The target is the tyrosine specific protein phosphatases domain-containing protein from Methylococcaceae.

Target sequence: MTYQQKDKLFISSLPSLIELERLNKIRGVNSLVNVAGVDIKEIYTESQLLGFTILQYDFADVFTHGNSITDFSKEEKIYVNLYETVSEIEHRIAFANAVKGLKQLLENGQPTLIFCHRGLSRSPLVAASALNFIHDESLTQTIERIHSIQPSAQFTDVGISALLWCRNQLG

Starting minibinder sequence: MTEAELERIRAFARRHGGEVEQKNGAAWFPAPRKVIERNSRTRWVAIQKVGDQWLIVYLDADRFYLNHEVADSLDEALAIVD

This is the structural model for those sequences.
Amino acid sequence: MTYQQKDKLFISSLPSLIELERLNKIRGVNSLVNVAGVDIKEIYTESQLLGFTILQYDFADVFTHGNSITDFSKEEKIYVNLYETVSEIEHRIAFANAVKGLKQLLENGQPTLIFCHRGLSRSPLVAASALNFIHDESLTQTIERIHSIQPSAQFTDVGISALLWCRNQLG
Amino acid sequence: MTEAELERIRAFARRHGGEVEQKNGAAWFPAPRKVIERNSRTRWVAIQKVGDQWLIVYLDADRFYLNHEVADSLDEALAIVD
Repeated sequence: MTYQQKDKLFISSLPSLIELERLNKIRGVNSLVNVAGVDIKEIYTESQLLGFTILQYDFADVFTHGNSITDFSKEEKIYVNLYETVSEIEHRIAFANAVKGLKQLLENGQPTLIFCHRGLSRSPLVAASALNFIHDESLTQTIERIHSIQPSAQFTDVGISALLWCRNQLG
Repeated sequence: MTEAELERIRAFARRHGGEVEQKNGAAWFPAPRKVIERNSRTRWVAIQKVGDQWLIVYLDADRFYLNHEVADSLDEALAIVD
């Protein structure tokens, strides 16, 4: 699968209209992935959204609780069962669908903004999960990619558990 | 987990004044007093067998994750939360 990565993935909090226009005009963003849990049509008018491919997924942000991880070399000590334990099935399905949706957009070469409310948890995690699968690389390499895009992204043991769980589901 | 293992967890929970709810692949029960004493935010314990080990997850009143531990047997898992 051929995908042009440079300047193709953007991660943010809820964008302002000005920010969205700049991303579209300057960086060519034409796809939006909303994982903030708020319907995008409650934020923008239909005319403001014209020309964007829009995917929306709603799942609980269970990833902000627990211990932040800074050493990813020990990924084998993180149980995929952790995410399964703390999440509802419908939210796990929505999370996996968000990862699949973003993966498909990126593989199709679509410049994409993924956003959640604060840009710190849900959107970086979905992005990490998609990129880890796309590049078939170590978790360390993937997290470094995400931090080059969104330096403030926060990854917890529950979040990494969800990433690993998702790899098992999509693999 | 086997039905026998689940019944052992049920008996444990009842000794501490609670009942087991099976949810998300685990046996959930109200946190025993000594668990709450170690971390006053803890309200739930969720235990499940993962391969040859036992995963113990601690959760707050809203069922959000707090921490976890791993035991090599059900006896050890129950001792940890007793």

All structures and binding outcomes here are computed predictions, not measurements.

## Trial 1: F64Q

Following the replacement F64Q, the binder is predicted to bind more strongly than the starting design. The binder's loop residue F64 rests against target H65, and glutamine keeps that contact. A polar amide may suit the neighbourhood of a histidine better than a hydrophobic ring, though the contacts alone do not explain the gain. F64Q is carried forward.

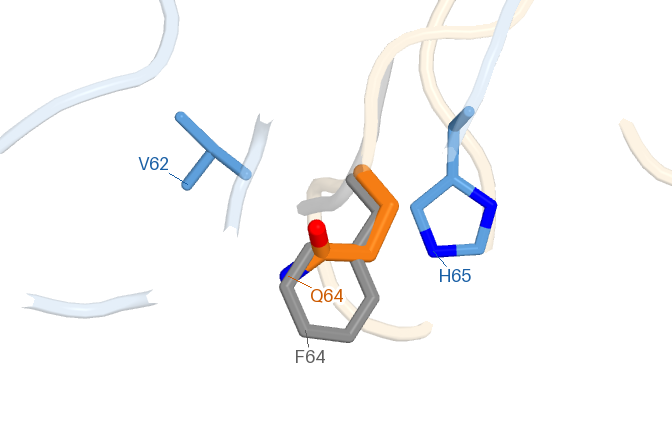
F64Q, with the old side chain in gray, the new one in orange, and target V62 and H65 in blue. In every panel, a dashed line is a polar contact in that particular model; the text follows the consensus of the predictions, so the two can differ.

## Trial 2: Q53W, L59V and V70Y

Together, Q53W, L59V and V70Y greatly weaken predicted binding relative to the best design so far. On binder strand 4, Q53 hydrogen-bonds to target Y79 and L59 grazes target V86, while V70 on strand 5 also lies against Y79. The variant cannot be placed reliably on the target. Two larger aromatic side chains may crowd Y79, but no single replacement can be blamed, and none is kept.

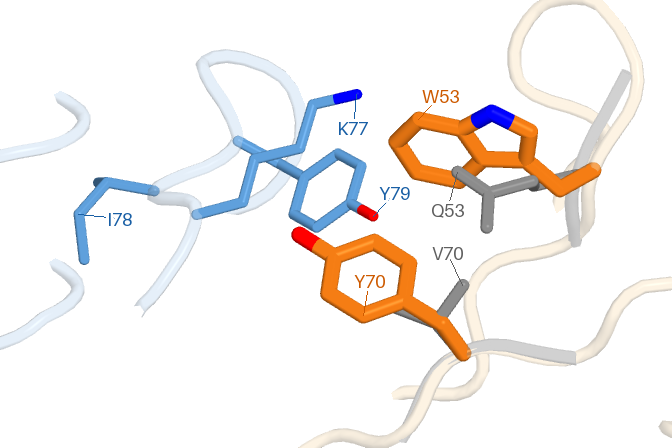
V70Y and Q53W laid onto the earlier design's pose, near target K77, I78 and Y79.

## Trial 3: L59D

With L59D, predicted binding deteriorates versus the best design so far. The light hydrophobic contact between binder L59 and target V86 is ill suited to aspartate, whose charge favors water or a polar partner. That mismatch is a plausible cause, although the variant's pose is uncertain. L59 stays.

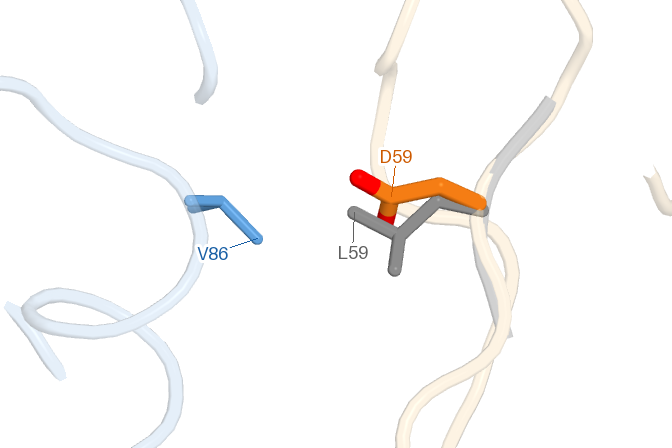
L59D laid onto the earlier design's pose, beside target V86.

## Trial 4: L59Y

The L59Y variant is expected to show far weaker binding than the best design so far. No dependable pose emerges, but tyrosine may be too bulky for the space beside target V86. Taken with the aspartate result, this suggests that even a marginal contact can be sensitive to size and polarity. The binder keeps L59.

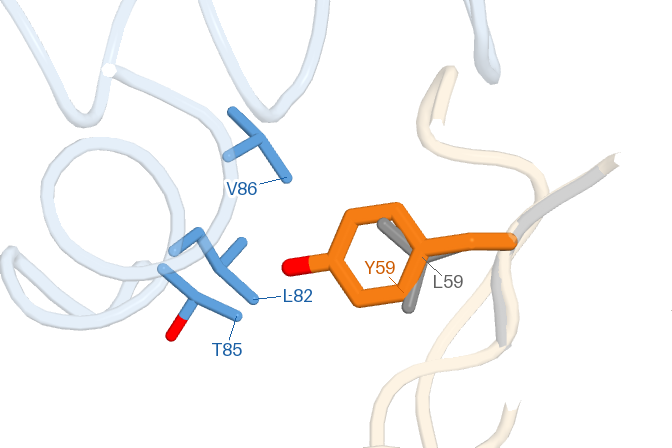
L59Y laid onto the earlier design's pose, with target L82, T85 and V86.

## Trial 5: K23H, Q48H and Y65K

According to the prediction, the variant with K23H, Q48H and Y65K binds far worse than the best design so far. Beforehand, K23 on binder strand 1 forms a salt bridge with target E88, and Q48 on strand 3 hydrogen-bonds to target N81 and T85. The binder's loop residue Y65 sits against target G66, D157 and V158 and hydrogen-bonds to D157.

Histidine is shorter than lysine, less flexible than glutamine and mostly neutral, while lysine lacks tyrosine's ring. All three sites may therefore suffer, but the new contacts are unresolved and the effects cannot be separated. The set is dropped.

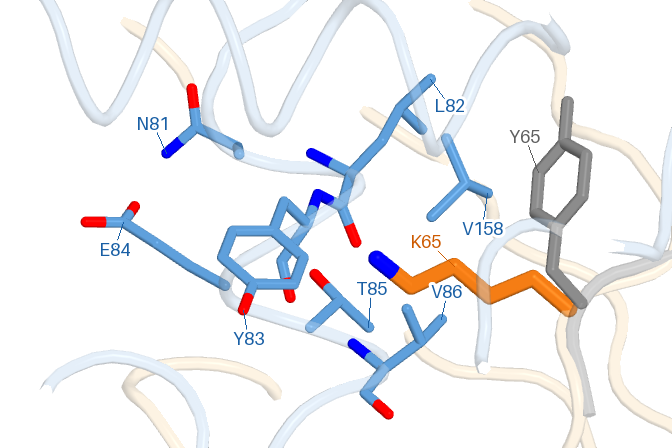
Y65K laid onto the earlier design's pose, with target residues including L82, V86 and V158.

## Trial 6: Y65L

For Y65L, predicted affinity is reduced relative to the best design so far. The variant has no trustworthy pose, but leucine cannot reproduce the hydrogen bond from binder Y65 to target D157, nor offer a flat ring to target G66 and V158. Hydrophobicity alone seems insufficient here, and Y65 is retained.

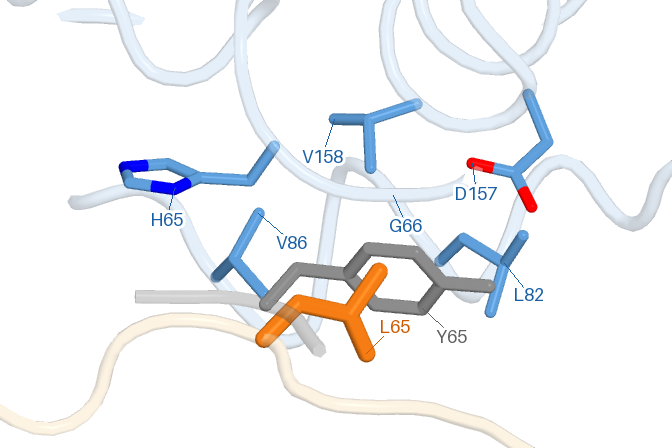
Y65L among target H65, G66, L82, V86, D157 and V158.

## Trial 7: K23Q

Following K23Q, the binder is predicted to bind more weakly than the best design so far. Glutamine is polar but uncharged, so it cannot replace the salt bridge from binder K23 to target E88. Loss of that attraction is the likely cause, though the variant's placement is unclear. K23Q is not kept.

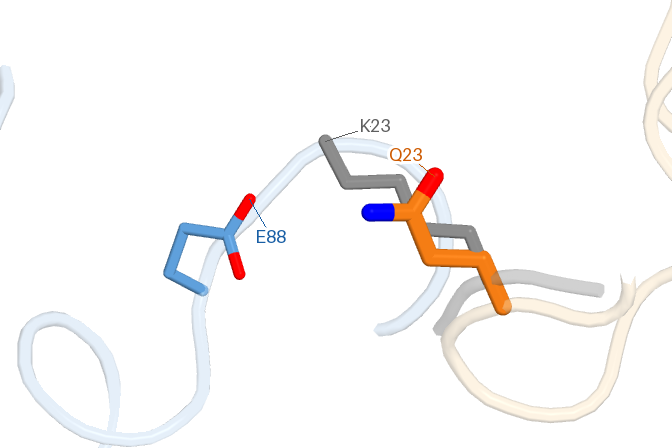
K23Q with target E88.

## Trial 8: K23Q, R41K and L55V

Combining K23Q, R41K and L55V sharply weakens modelled binding compared with the best design so far. The charge facing target E88 is again removed. The binder's loop residue R41 has no consistent target contact, whereas L55 on strand 4 presses against target N81 and L82, which a shorter valine may not reach.

The loss is larger than with K23Q alone, suggesting that at least one of the other replacements adds harm, but there is no reliable pose to show how. All three are discarded.

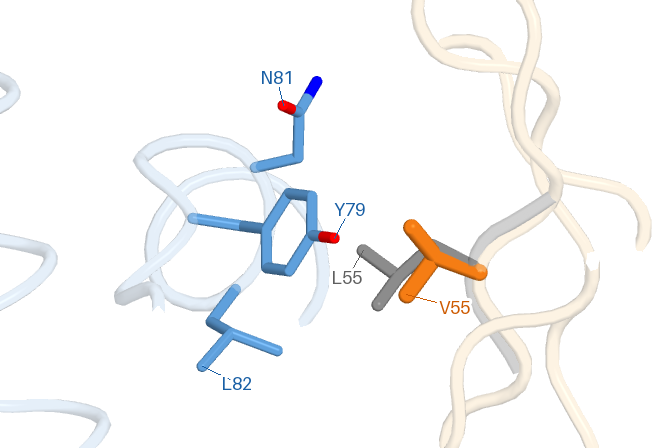
L55V laid onto the earlier design's pose, near target Y79, N81 and L82.

## Trial 9: Q48R

With Q48R, predicted binding improves over the best design so far. On binder strand 3, arginine preserves glutamine's hydrogen bonds to target N81 and T85, and also lies against N81 and forms a salt bridge with target E84. These residues are neighbours on the surface of a helix, and a long side chain with a positive, hydrogen-donating tip can probably serve them all.

Nearby packing shifts too: binder V50 and V57 gain contact with target K77 and L82, respectively, while binder L55 and H68 lose contact with L82. Q48R is carried forward with F64Q.

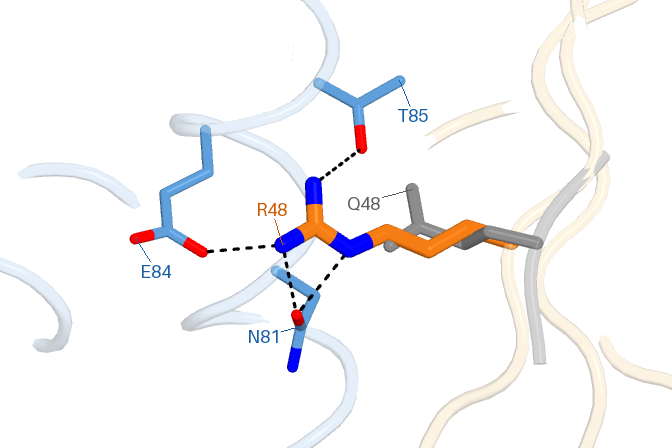
Q48R with target N81, E84 and T85.

## Trial 10: Q53M

The Q53M variant is expected to show weaker binding than the best design so far. In that design, binder Q53 on strand 4 only brushes target I78, whereas methionine settles against it. This hydrophobic pairing looks reasonable, so the contacts do not explain the loss. Closer packing does not guarantee a better prediction, and Q53 stays.

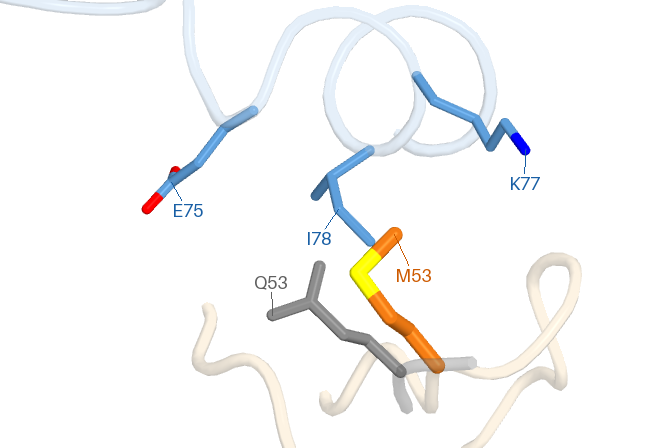
Q53M near target E75, K77 and I78.

## Trial 11: N24Y

According to the prediction, the N24Y variant binds worse than the best design so far. The binder's loop residue N24 touches target T85 and hydrogen-bonds to the backbone of T85 and S87. Tyrosine spreads across target T85, V86, S87 and E88 and hydrogen-bonds to E88, but gives up the backbone bonds.

Binder K23 also loses its salt bridge with E88, and binder R48 its packing against target N81. The larger ring appears to cost more in specific interactions than it returns in surface coverage. N24 is retained.

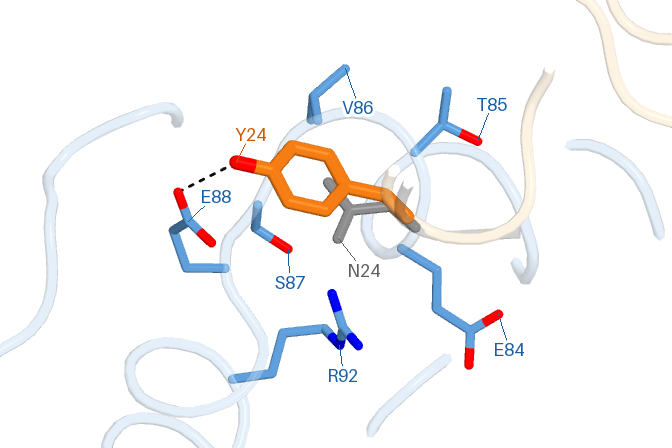
N24Y with target residues including T85, V86, S87 and E88.

## Trial 12: K23N, R48N and V70F

For K23N, R48N and V70F together, predicted affinity falls far below that of the best design so far. Short, neutral asparagines cannot form the salt bridges from binder K23 to target E88 and from binder R48 to target E84. Phenylalanine also adds bulk where binder V70 now meets target I78. The lost charges are plausible causes, but the pose is uncertain and no replacement is isolated. None is kept.

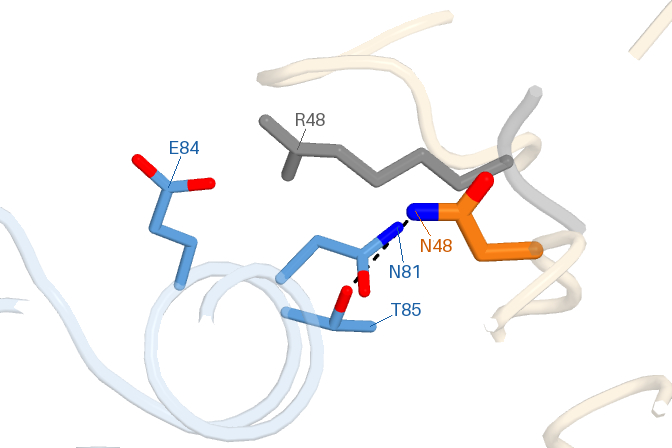
R48N with target N81, E84 and T85.

## Trial 13: Y65K

Following Y65K alone, the binder is predicted to bind far more weakly than the best design so far. Binder Y65 nestles among target G66, L82, V86, D157 and V158 and hydrogen-bonds to D157. Lysine could in principle pair with that aspartate, yet no convincing pose results. It costs more than leucine did, perhaps because it both removes the ring and brings charge into a largely hydrophobic patch. Y65 stays.

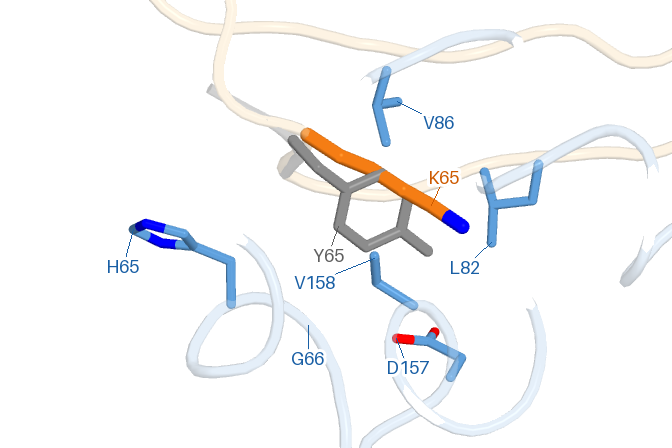
Y65K laid onto the earlier design's pose, among target H65, G66, L82, V86, D157 and V158.

## Trial 14: D52E

D52E leaves predicted binding about the same as in the best design so far. Neither aspartate nor glutamate makes a lasting target contact from this binder loop, and the charge is conserved, which probably explains the indifference. The replacement is not carried forward.

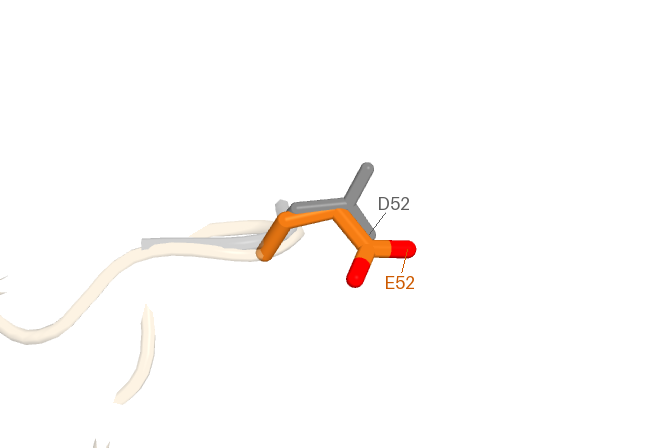
D52E, with no target residue close enough to be drawn.

## Trial 15: K23R, G51D and V57P

With K23R, G51D and V57P, predicted binding improves greatly over the best design so far. Binder R23 maintains the salt bridge with target E88, and loop residue D51, like the glycine before it, only skims target K77. On binder strand 4, V57 contacts target L82 and T85, whereas proline meets target V86.

Elsewhere, binder W28 gains contact with T85, binder L55 exchanges target N81 for L82 and T85, and binder Y65 loses contact with target G66. Proline often disrupts strands, but here it may help the sheet settle differently against the target helix. The credit nevertheless belongs to the set, since none of these replacements is tried alone. All three are kept.

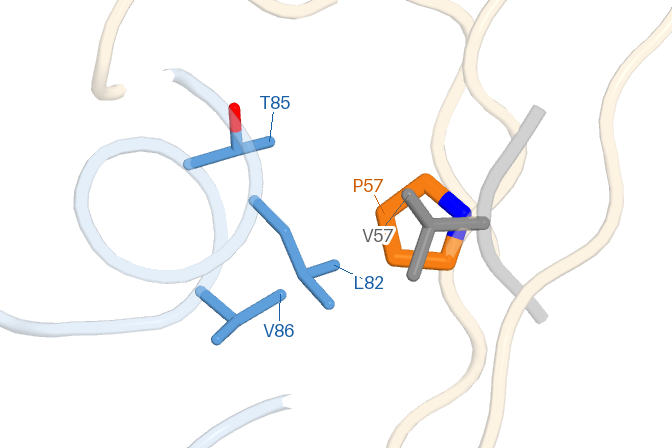
V57P with target L82, T85 and V86.

## The final design and what the target wants

The best design overall carries K23R, Q48R, G51D, V57P and F64Q. It is predicted to bind far better than the starting design, and its interface is modelled with confidence.

Final sequence: MTEAELERIRAFARRHGGEVEQRNGAAWFPAPRKVIERNSRTRWVAIRKVDDQWLIPYLDADRQYLNHEVADSLDEALAIVD

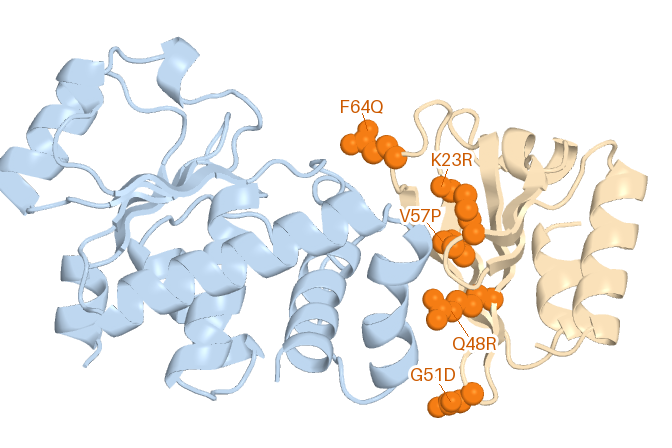
The whole final complex, with the target in pale blue, the binder in pale orange, and side chains that differ from the start as orange spheres.

The predictions favor long, positive side chains facing the target's glutamates: lysine or arginine at binder position 23 for E88, and arginine at 48 for E84, with hydrogen bonds to target N81 and T85. They also favor a compact asparagine at binder position 24 to bond with the target backbone, and tyrosine at 65 to combine packing against target L82, V86 and V158 with a hydrogen bond to D157.

Around these anchors, the favored binder surface is largely hydrophobic, with W28, V50, L55, P57, L59 and V70 covering target I78, L82, T85 and V86. Binder H68 adds contact with target L82 and D157, and binder L66 shares a backbone hydrogen bond with target G66. Glutamine is preferred to phenylalanine at binder position 64, while R23, D51 and P57 are supported only as a group.

On the binder, the predictions argue against neutralizing position 23, putting leucine or lysine at 65, placing aspartate or tyrosine at 59, and adding packing through tyrosine at 24 or methionine at 53.